# Fitting a minibinder to an importin N-terminal domain

The target was a plant (Euphyllophyta) importin N-terminal domain-containing protein, possibly just one domain of it. Its site was a mostly helical surface mixing hydrophobic and charged side chains.

Target sequence: MAFSSADLLAVCGLLEKALSQDESLRKPAESALTAGENNPGFCSLLLEIMASKDINVNSSARWLASVYLKNNINHCWRVRRDSPVTDEEKSYVRNKLLDLIREENSQIAVQLALVICKIARFDYPKEW

Starting 77-residue minibinder: MKITLEAFELTSNSPSSGSRLTVFAAFATVEDDDGEEIVAAGLVPKTDDEEEYRREKRELMALVVEELREYVEEMEQ

Here is the predicted structure of the unmutated complex.
Amino acid sequence: MAFSSADLLAVCGLLEKALSQDESLRKPAESALTAGENNPGFCSLLLEIMASKDINVNSSARWLASVYLKNNINHCWRVRRDSPVTDEEKSYVRNKLLDLIREENSQIAVQLALVICKIARFDYPKEW
Amino acid sequence: MKITLEAFELTSNSPSSGSRLTVFAAFATVEDDDGEEIVAAGLVPKTDDEEEYRREKRELMALVVEELREYVEEMEQ
């Protein structure tokens, strides 16, 4: 979508730092993740991390990605003048989410259901 | 306080296979002065087995109602 492998790696790193008990690592990472929603493609990138099957991607990082994804949807999914989430990205996200419904990790599966339901409240029935 | 029970059939095209996917979603939302929270949610993917799909949808809806009931009971404490 609208992100690179380097973008993916950078956000994974931020999520790992945001999980740290070391405040000097955690707080800057949290600020960067919150600000990231202003960047086009961030929603798709968080979804890719949440859905990752890569054994090297920490399940806690996948879970935290889902938290930031839900926040991103709450803040940015409504149609508004300056929304960083385009109609093309919304379509990609909706299609990708339904493709992922057979998640084996129960903690992530719960988050997937919550994300789908949050989007459905905005988009059903006209867009979804 | 506002409590909402919703159930939707959501459809999209699979990026991986190109086929259409349909998923039944059911959920309960509680909204108060502090904001809104989905307190129960679940998904049932549609399959070719129509009887199983209908049964799973009914079971999901019953589960969501039960989880909402438990949430409300916790509030009264």
């Amino acid at each position: 979508m609208a992100f690179s492998s380097a973008d993916l790696l950078a956000v994974c790193g931020l999520l790992e730092k945001a999980l740290s008990q070391d405040e000097s690592l955690r707080k800057p990472a949290e600020s960067a993740l919150t600000a990231g929603e202003n960047n086009p493609g961030f929603c798709s990138l968080l979804l890719e991390i949440m859905a990752s099957k890569d054994i090297n991607v920490n399940s806690s990082a996948r879970w935290l990605a889902s938290v930031y994804l839900k926040n991103n949807i709450n803040h940015c999914w409504r149609v508004r003048r300056d929304s960083p989430v385009t109609d093309e990205e919304k379509s990609y996200v909706r299609n990708k989410l339904l493709d992922l419904i057979r998640e084996e990790n129960s903690q992530i599966a719960v988050q997937l259901a919550l994300v789908i339901c949050k989007i459905a409240r905005f988009d059903y029935p006209k867009e979804w | 306080m506002k409590i909402t029970l919703e159930a939707f059939e959501l459809t999209s095209n699979s990026p991986s296979s190109g086929s259409r996917l349909t998923v039944f979603a059911a959920f309960a939302t509680v909204e108060d002065d502090d904001g809104e929270e989905i307190v129960a949610a679940g998904l049932v993917p549609k399959t070719d087995d129509e009887e199983e799909y209908r049964r799973e949808k009914r079971e999901l809806m019953a589960l969501v109602v039960e989880e909402l009931r438990e949430y409300v009971e916790e509030m009264e404490q």

Three binder strands faced the target's N95 to R102 and A113 to R121, along with its loop residues Y124 and W128. All complexes were modeled, so structures and binding outcomes alike were predictions, not measurements.

Each variant was built from, and compared with, the best design so far, called the incumbent. Below, names such as Y124 mean target residues unless marked otherwise, and "position" always refers to the binder.

## The aromatic patch and its surroundings

The first variant combined L to I at position 10 with T to D at position 11, both in the first strand. The leucine had packed against A120, Y124 and W128, while the threonine only grazed L98 and W128. Were the binder to take on this pair, the predicted result would be a loss of binding. Isoleucine kept only W128, and nearby packing on N95 and D99 fell away. Branching close to the backbone may have suited the patch poorly.

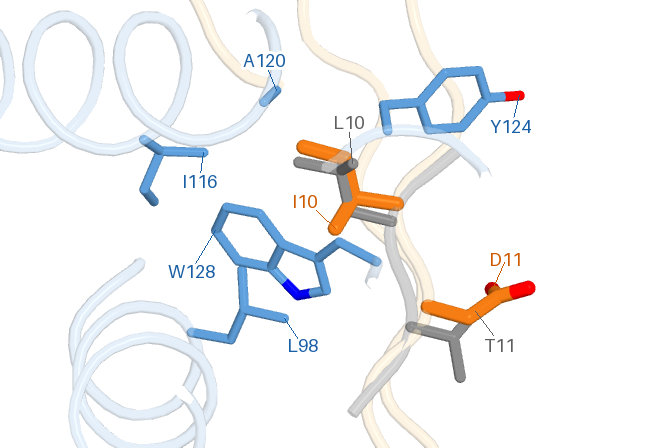
L to I at position 10 and T to D at position 11 near L98, A120, Y124 and W128, with old side chains gray, new ones orange and target residues blue. Only one of the repeated predictions is pictured each time, with dashes for its possible hydrogen bonds; a bond that most other predictions lack is treated as absent in the text.

Next, L to I at position 10 came with T to G at position 11, replacing the same patch contact and its peripheral neighbor. As a variant of the incumbent, this was a weaker predicted binder. Isoleucine reached Y124 and W128 but again missed A120. That cast suspicion on the shared substitution, although it was never tested alone.

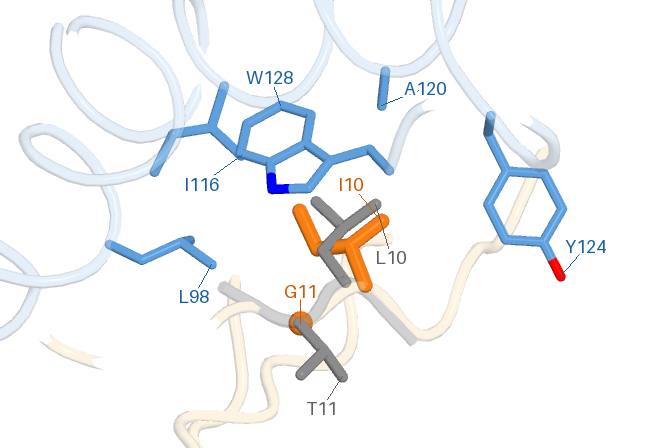
L to I at position 10 and T to G at position 11 near A120, Y124 and W128.

F to S at position 27 replaced a second-strand ring resting on C117 and R121, and E to D at position 36 shortened a third-strand salt-bridge partner of R121. Applied together, they yielded predicted binding about equal to the incumbent's. Serine retained C117, aspartate paired with K118, and the binder's E6 and F8 gained packing on R121, perhaps compensating for the missing ring.

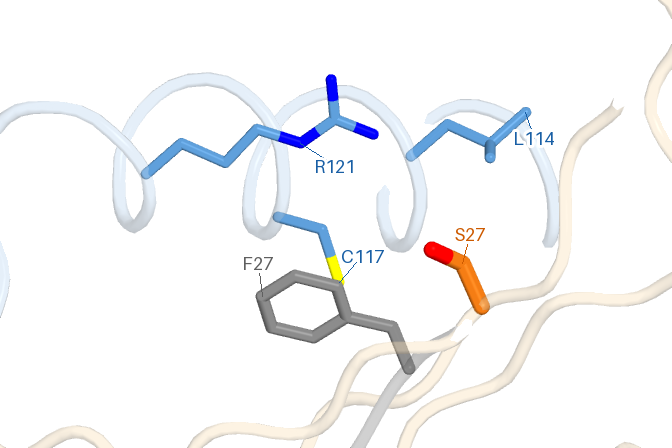
F to S at position 27 beside L114, C117 and R121.

T to M at position 11 was paired with S to R at position 16. The threonine had made little contact, whereas the loop serine hydrogen-bonded to D99. When this variant was set against the incumbent, its modeled binding was found to be inferior. Methionine remained peripheral, and arginine gave up the hydrogen bond while approaching K96, suggesting repulsion between positive charges.

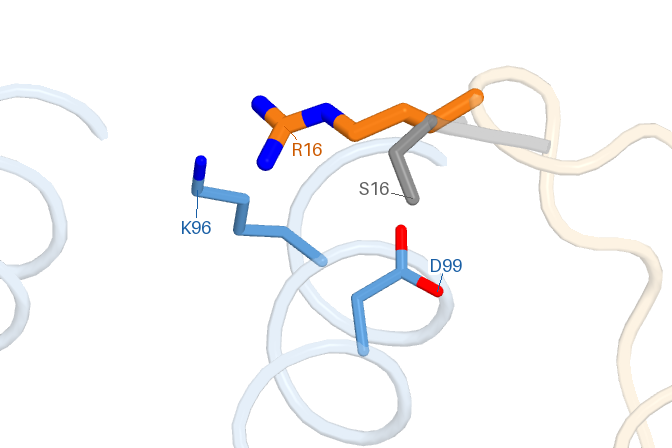
S to R at position 16 near K96 and D99.

L to F at position 10 alone enlarged the side chain lying on A120, Y124 and W128. This variant, set against the incumbent, was a far weaker binder in the prediction. The ring gained L98 and I116 but lost A120, and the binder's S12, L21 and V23 each lost packing. Its bulk probably disturbed the fit of the surrounding strands.

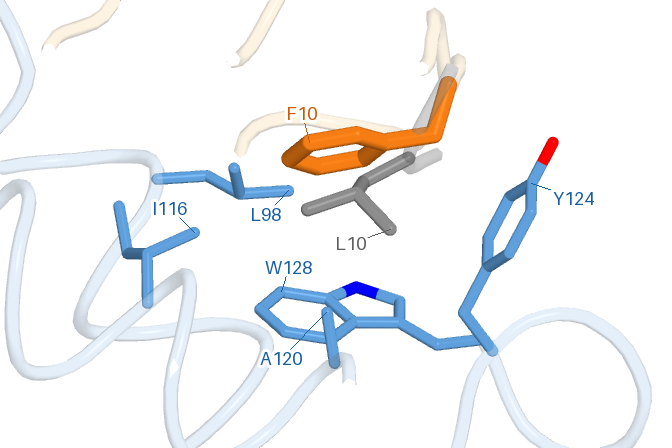
L to F at position 10 among L98, I116, A120, Y124 and W128.

L to Y at position 10 altered that same contact, alongside L to I at position 21, where leucine had packed on L98 and D99. Under these substitutions, predicted binding was much worse. No reliable pose emerged, although the phenylalanine result made the large ring a plausible cause.

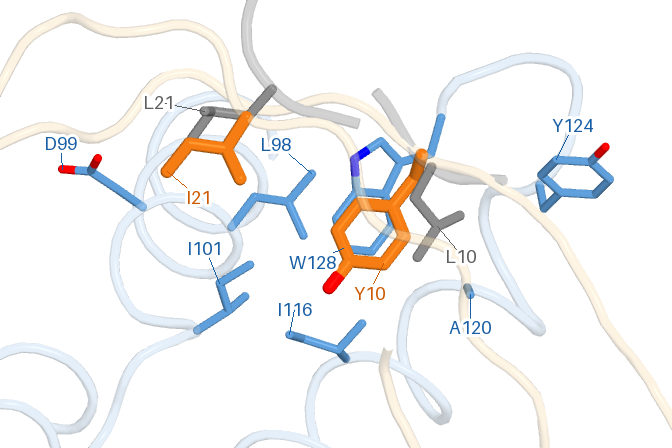
L to Y at position 10 and L to I at position 21, laid onto the earlier pose near L98, D99, Y124 and W128.

## Along the first and second strands

L to V at position 21 and F to L at position 27 trimmed two hydrophobic residues, the former touching L98 and D99, the latter C117 and R121. Were the binder to adopt both, the expected result would be improved binding, and this became the incumbent. Valine kept only L98, while leucine preserved both of the ring's contacts. Smaller side chains may have let the strand settle more comfortably, but neither could be credited separately.

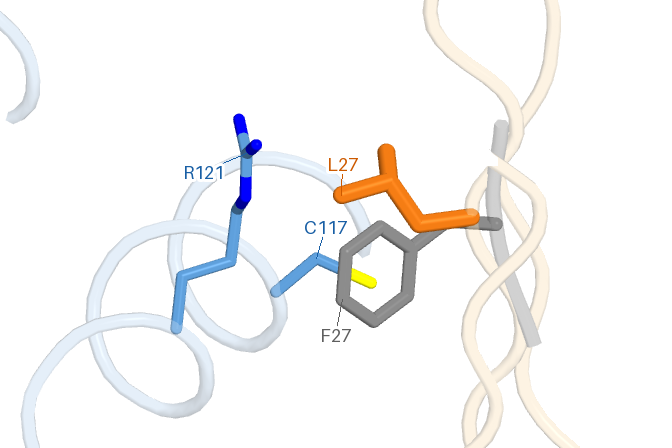
F to L at position 27 against C117 and R121.

S to L at position 12 came with G to A at position 42. The serine had hydrogen-bonded to N95 and W128 and packed on N95 and L98; the glycine scarcely reached A113. As a variant of the incumbent, this was predicted to bind more weakly. The pose shifted, with the new leucine against L98, Y124 and W128. Fresh hydrogen bonds formed, but the binder's F8 lost A120 and Y124, and its L10 lost W128. The added bulk seemed to displace existing contacts.

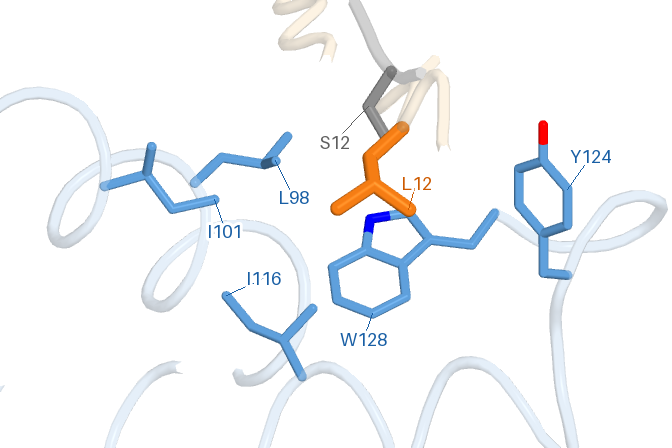
S to L at position 12 near L98, Y124 and W128, with the old binder laid onto the new pose.

N to P at position 13 changed a first-strand residue that had only brushed N95. Applied to this binder, it yielded tighter predicted binding and was carried forward. Proline packed on N95, and its ring may also have stiffened the backbone leading into the loop.

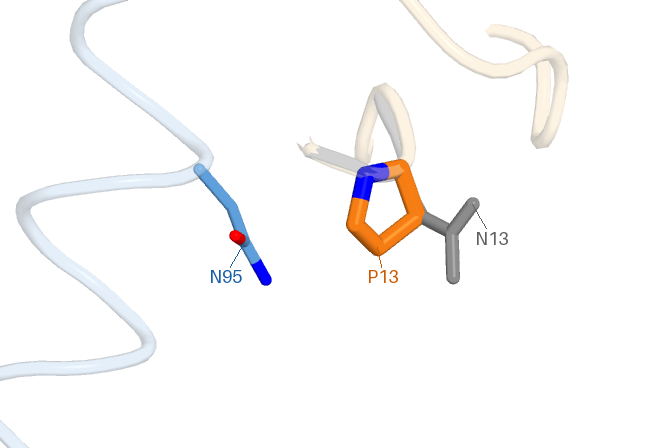
N to P at position 13 beside N95.

E to L at position 9 accompanied L to Y at position 27. The glutamate had skimmed Y124 and W128, and the leucine lay on C117 and R121. Set against the incumbent, the variant's computed binding was found to be far inferior. Tyrosine kept both partners and position 9 stayed marginal, so the contacts did not explain the drop.

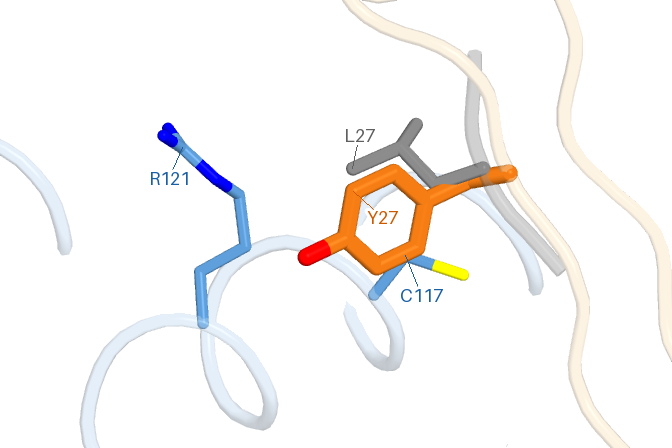
L to Y at position 27 against C117 and R121.

L to M at position 10 was combined with S to T at position 14, changing the contact with A120, Y124 and W128 and a hydrogen bond to D99. This variant, set against the incumbent, was a roughly equivalent predicted binder and was not kept. Methionine held all three partners, probably because its flexible chain could mimic leucine. Threonine traded the hydrogen bond for packing on L98 and D99.

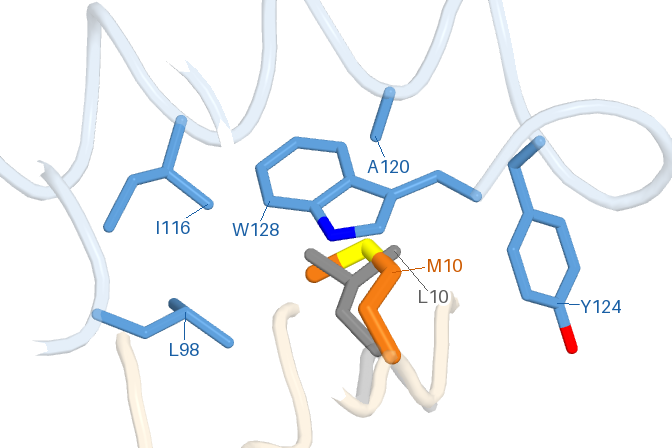
L to M at position 10 against A120, Y124 and W128.

## The central helical surface and its flanks

A to F at position 25 came with P to W at position 45. The second-strand alanine had lightly touched I116 and C117, while the third-strand proline packed on I101 and R102. Under this pair, modeled binding was much worse. There was no dependable pose to inspect, but two large rings may simply have lacked room.

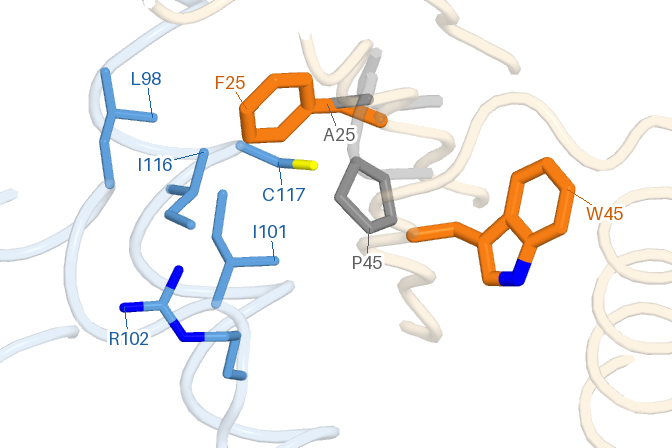
A to F at position 25 and P to W at position 45 near I101, R102, I116 and C117.

S to E at position 16 replaced a hydrogen bond partner of D99, while E to D at position 50 altered a helix residue without steady target contact. Were the binder to take these on, essentially no change in binding would be expected, so the incumbent stayed. The new glutamate formed a salt bridge with K96, plausibly offsetting the lost hydrogen bond.

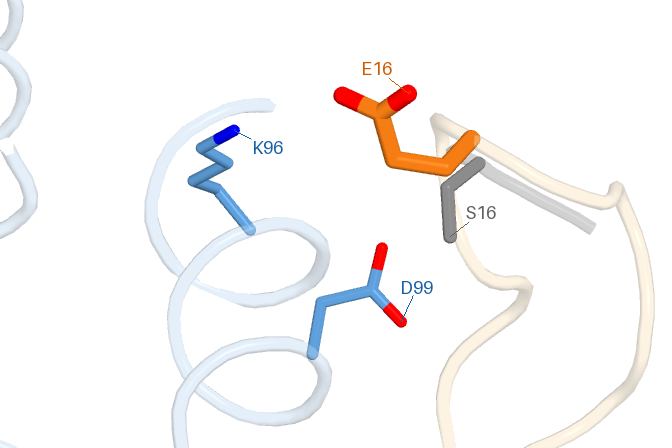
S to E at position 16 near K96 and D99.

F to I at position 8 was paired with S to R at position 14. The ring had covered A120, R121 and Y124, and the serine hydrogen-bonded to D99. As a variant of the incumbent, this was a weaker modeled binder. Arginine made a salt bridge with D99, but isoleucine retained only Y124, the binder's L10 lost A120, and its S12 lost N95. Gains elsewhere apparently could not cover these first-strand losses.

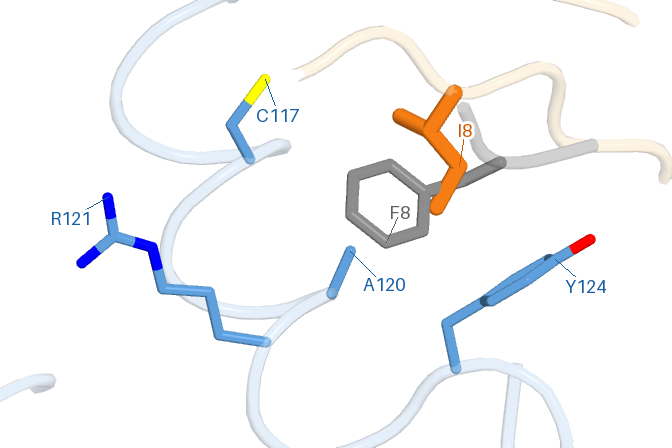
F to I at position 8 near C117, A120, R121 and Y124.

E to R at position 9 and L to Q at position 10 changed a residue at the fringe of Y124 and W128 and one packed on both and on A120. Applied together, they yielded a far looser predicted binder. The pose was uncertain, though a polar amide would likely suit that hydrophobic patch badly.

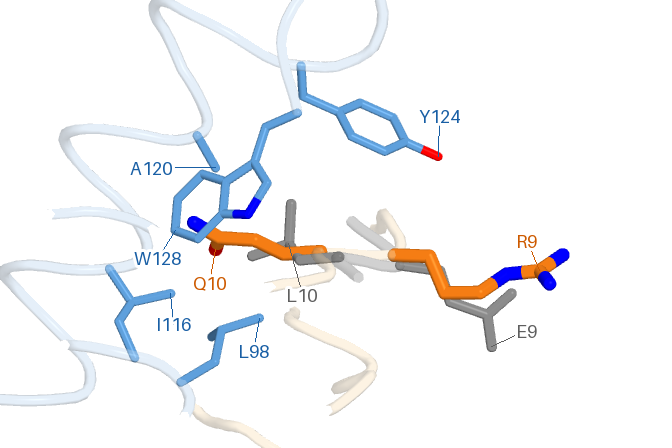
E to R at position 9 and L to Q at position 10, laid onto the earlier pose near A120, Y124 and W128.

F to Q at position 8 removed the ring over A120, R121 and Y124, while A to F at position 41 enlarged a residue just touching A113, L114 and C117. Compared with the incumbent, predicted binding was found to be far inferior. No trustworthy pose formed; lost packing, crowding against the helix, or both could have been responsible.

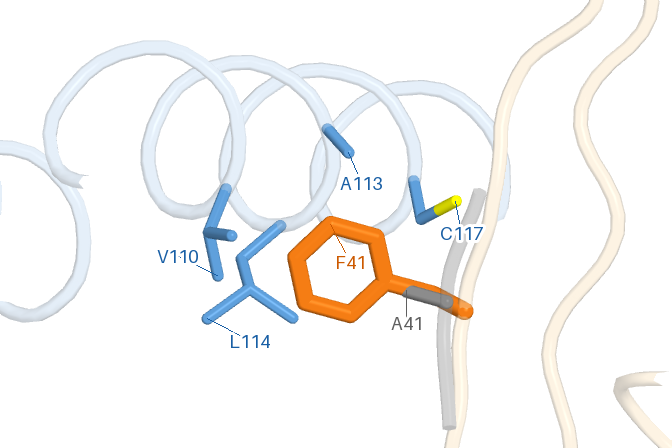
A to F at position 41, laid onto the earlier pose near A113, L114 and C117.

## The R121 edge and the loop by D99

K to E at position 2 came with T to S at position 29. The lysine had no steady target contact, and the threonine only grazed R121. This variant, set against the incumbent, was a stronger predicted binder and replaced it. Neither new residue gained contacts. However, the binder's E37 took over from its E36 in pairing with R121, its E6 packed on R121, and its F8 gained C117, while some packing on L98 and L114 disappeared. Any benefit was probably indirect.

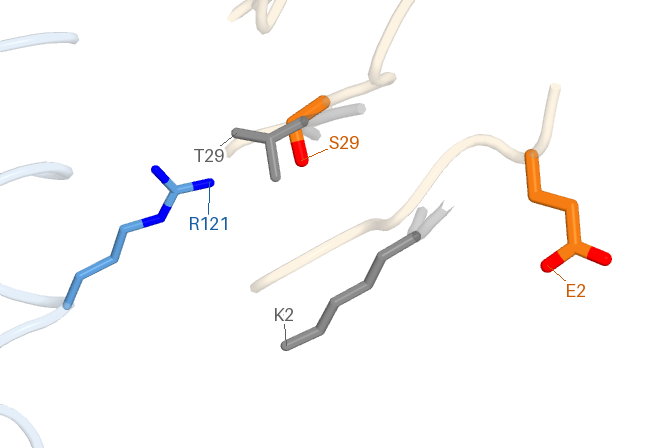
T to S at position 29 and K to E at position 2, with R121 shown.

P to L at position 15 replaced a loop residue packed on N95 and D99. Under this substitution, predicted binding was essentially unaffected, and proline stayed. Leucine packed on N95 and K96, perhaps balancing the hydrogen bond that the binder's S16 lost with D99.

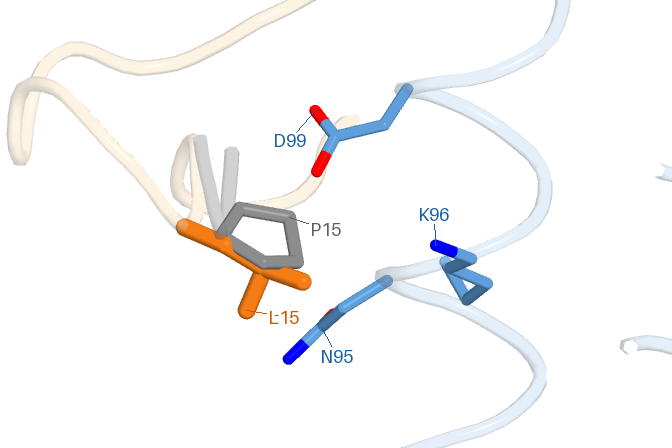
P to L at position 15 near N95, K96 and D99.

F to I at position 8 was combined with L to K at position 27. Both old residues had touched C117 and R121, and the ring also covered A120 and Y124. Were the binder to take on both, the predicted result would be a large loss of binding. Isoleucine again held only Y124. Lysine packed on L114 and C117 but brought positive charge near R121, and the binder's E37 lost its salt bridge. Reduced packing and repulsion probably compounded each other.

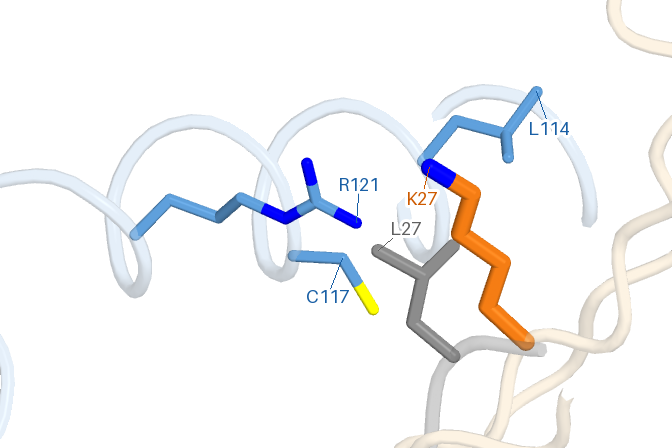
L to K at position 27 near L114, C117 and R121.

## The interface as a whole

The best design carried K to E at position 2, N to P at position 13, L to V at position 21, F to L at position 27 and T to S at position 29. It was predicted to bind far better than the starting design, with a confidently modeled interface.

Final sequence: MEITLEAFELTSPSPSSGSRVTVFAALASVEDDDGEEIVAAGLVPKTDDEEEYRREKRELMALVVEELREYVEEMEQ

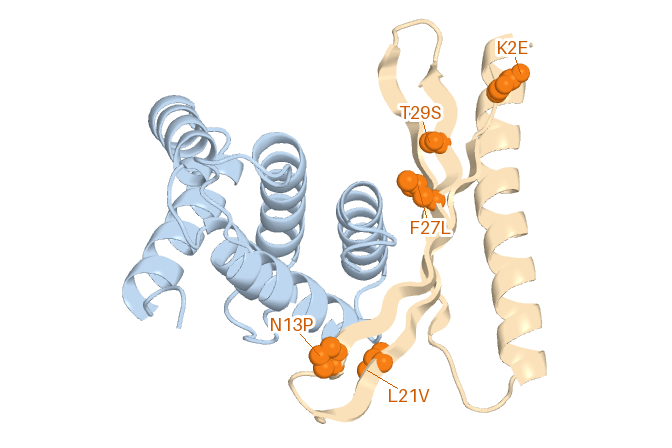
The final complex, with the target pale blue, the binder pale orange and side chains that differ from the start as orange spheres.

The predictions favored a hydrophobic core of well-matched size: phenylalanine at position 8 spanning C117, A120, R121 and Y124, and leucine at position 10 on A120, Y124 and W128, where methionine also appeared tolerable. Leucine suited position 27, and the binder's V23, V39, A41, L43 and P45 completed the packing across the site.

At the edges, they favored small hydrogen-bonding residues at positions 12, 14 and 16 facing N95 and D99, proline at position 13, and acidic partners for R121 at positions 6 and 37.

The clearest thing to avoid was an aromatic ring at position 10. Paired substitutions also argued, less directly, against isoleucine or glutamine at positions 8 and 10, tyrosine at position 27, bulk at positions 12, 25, 41 and 45, and positive charge beside K96 or R121.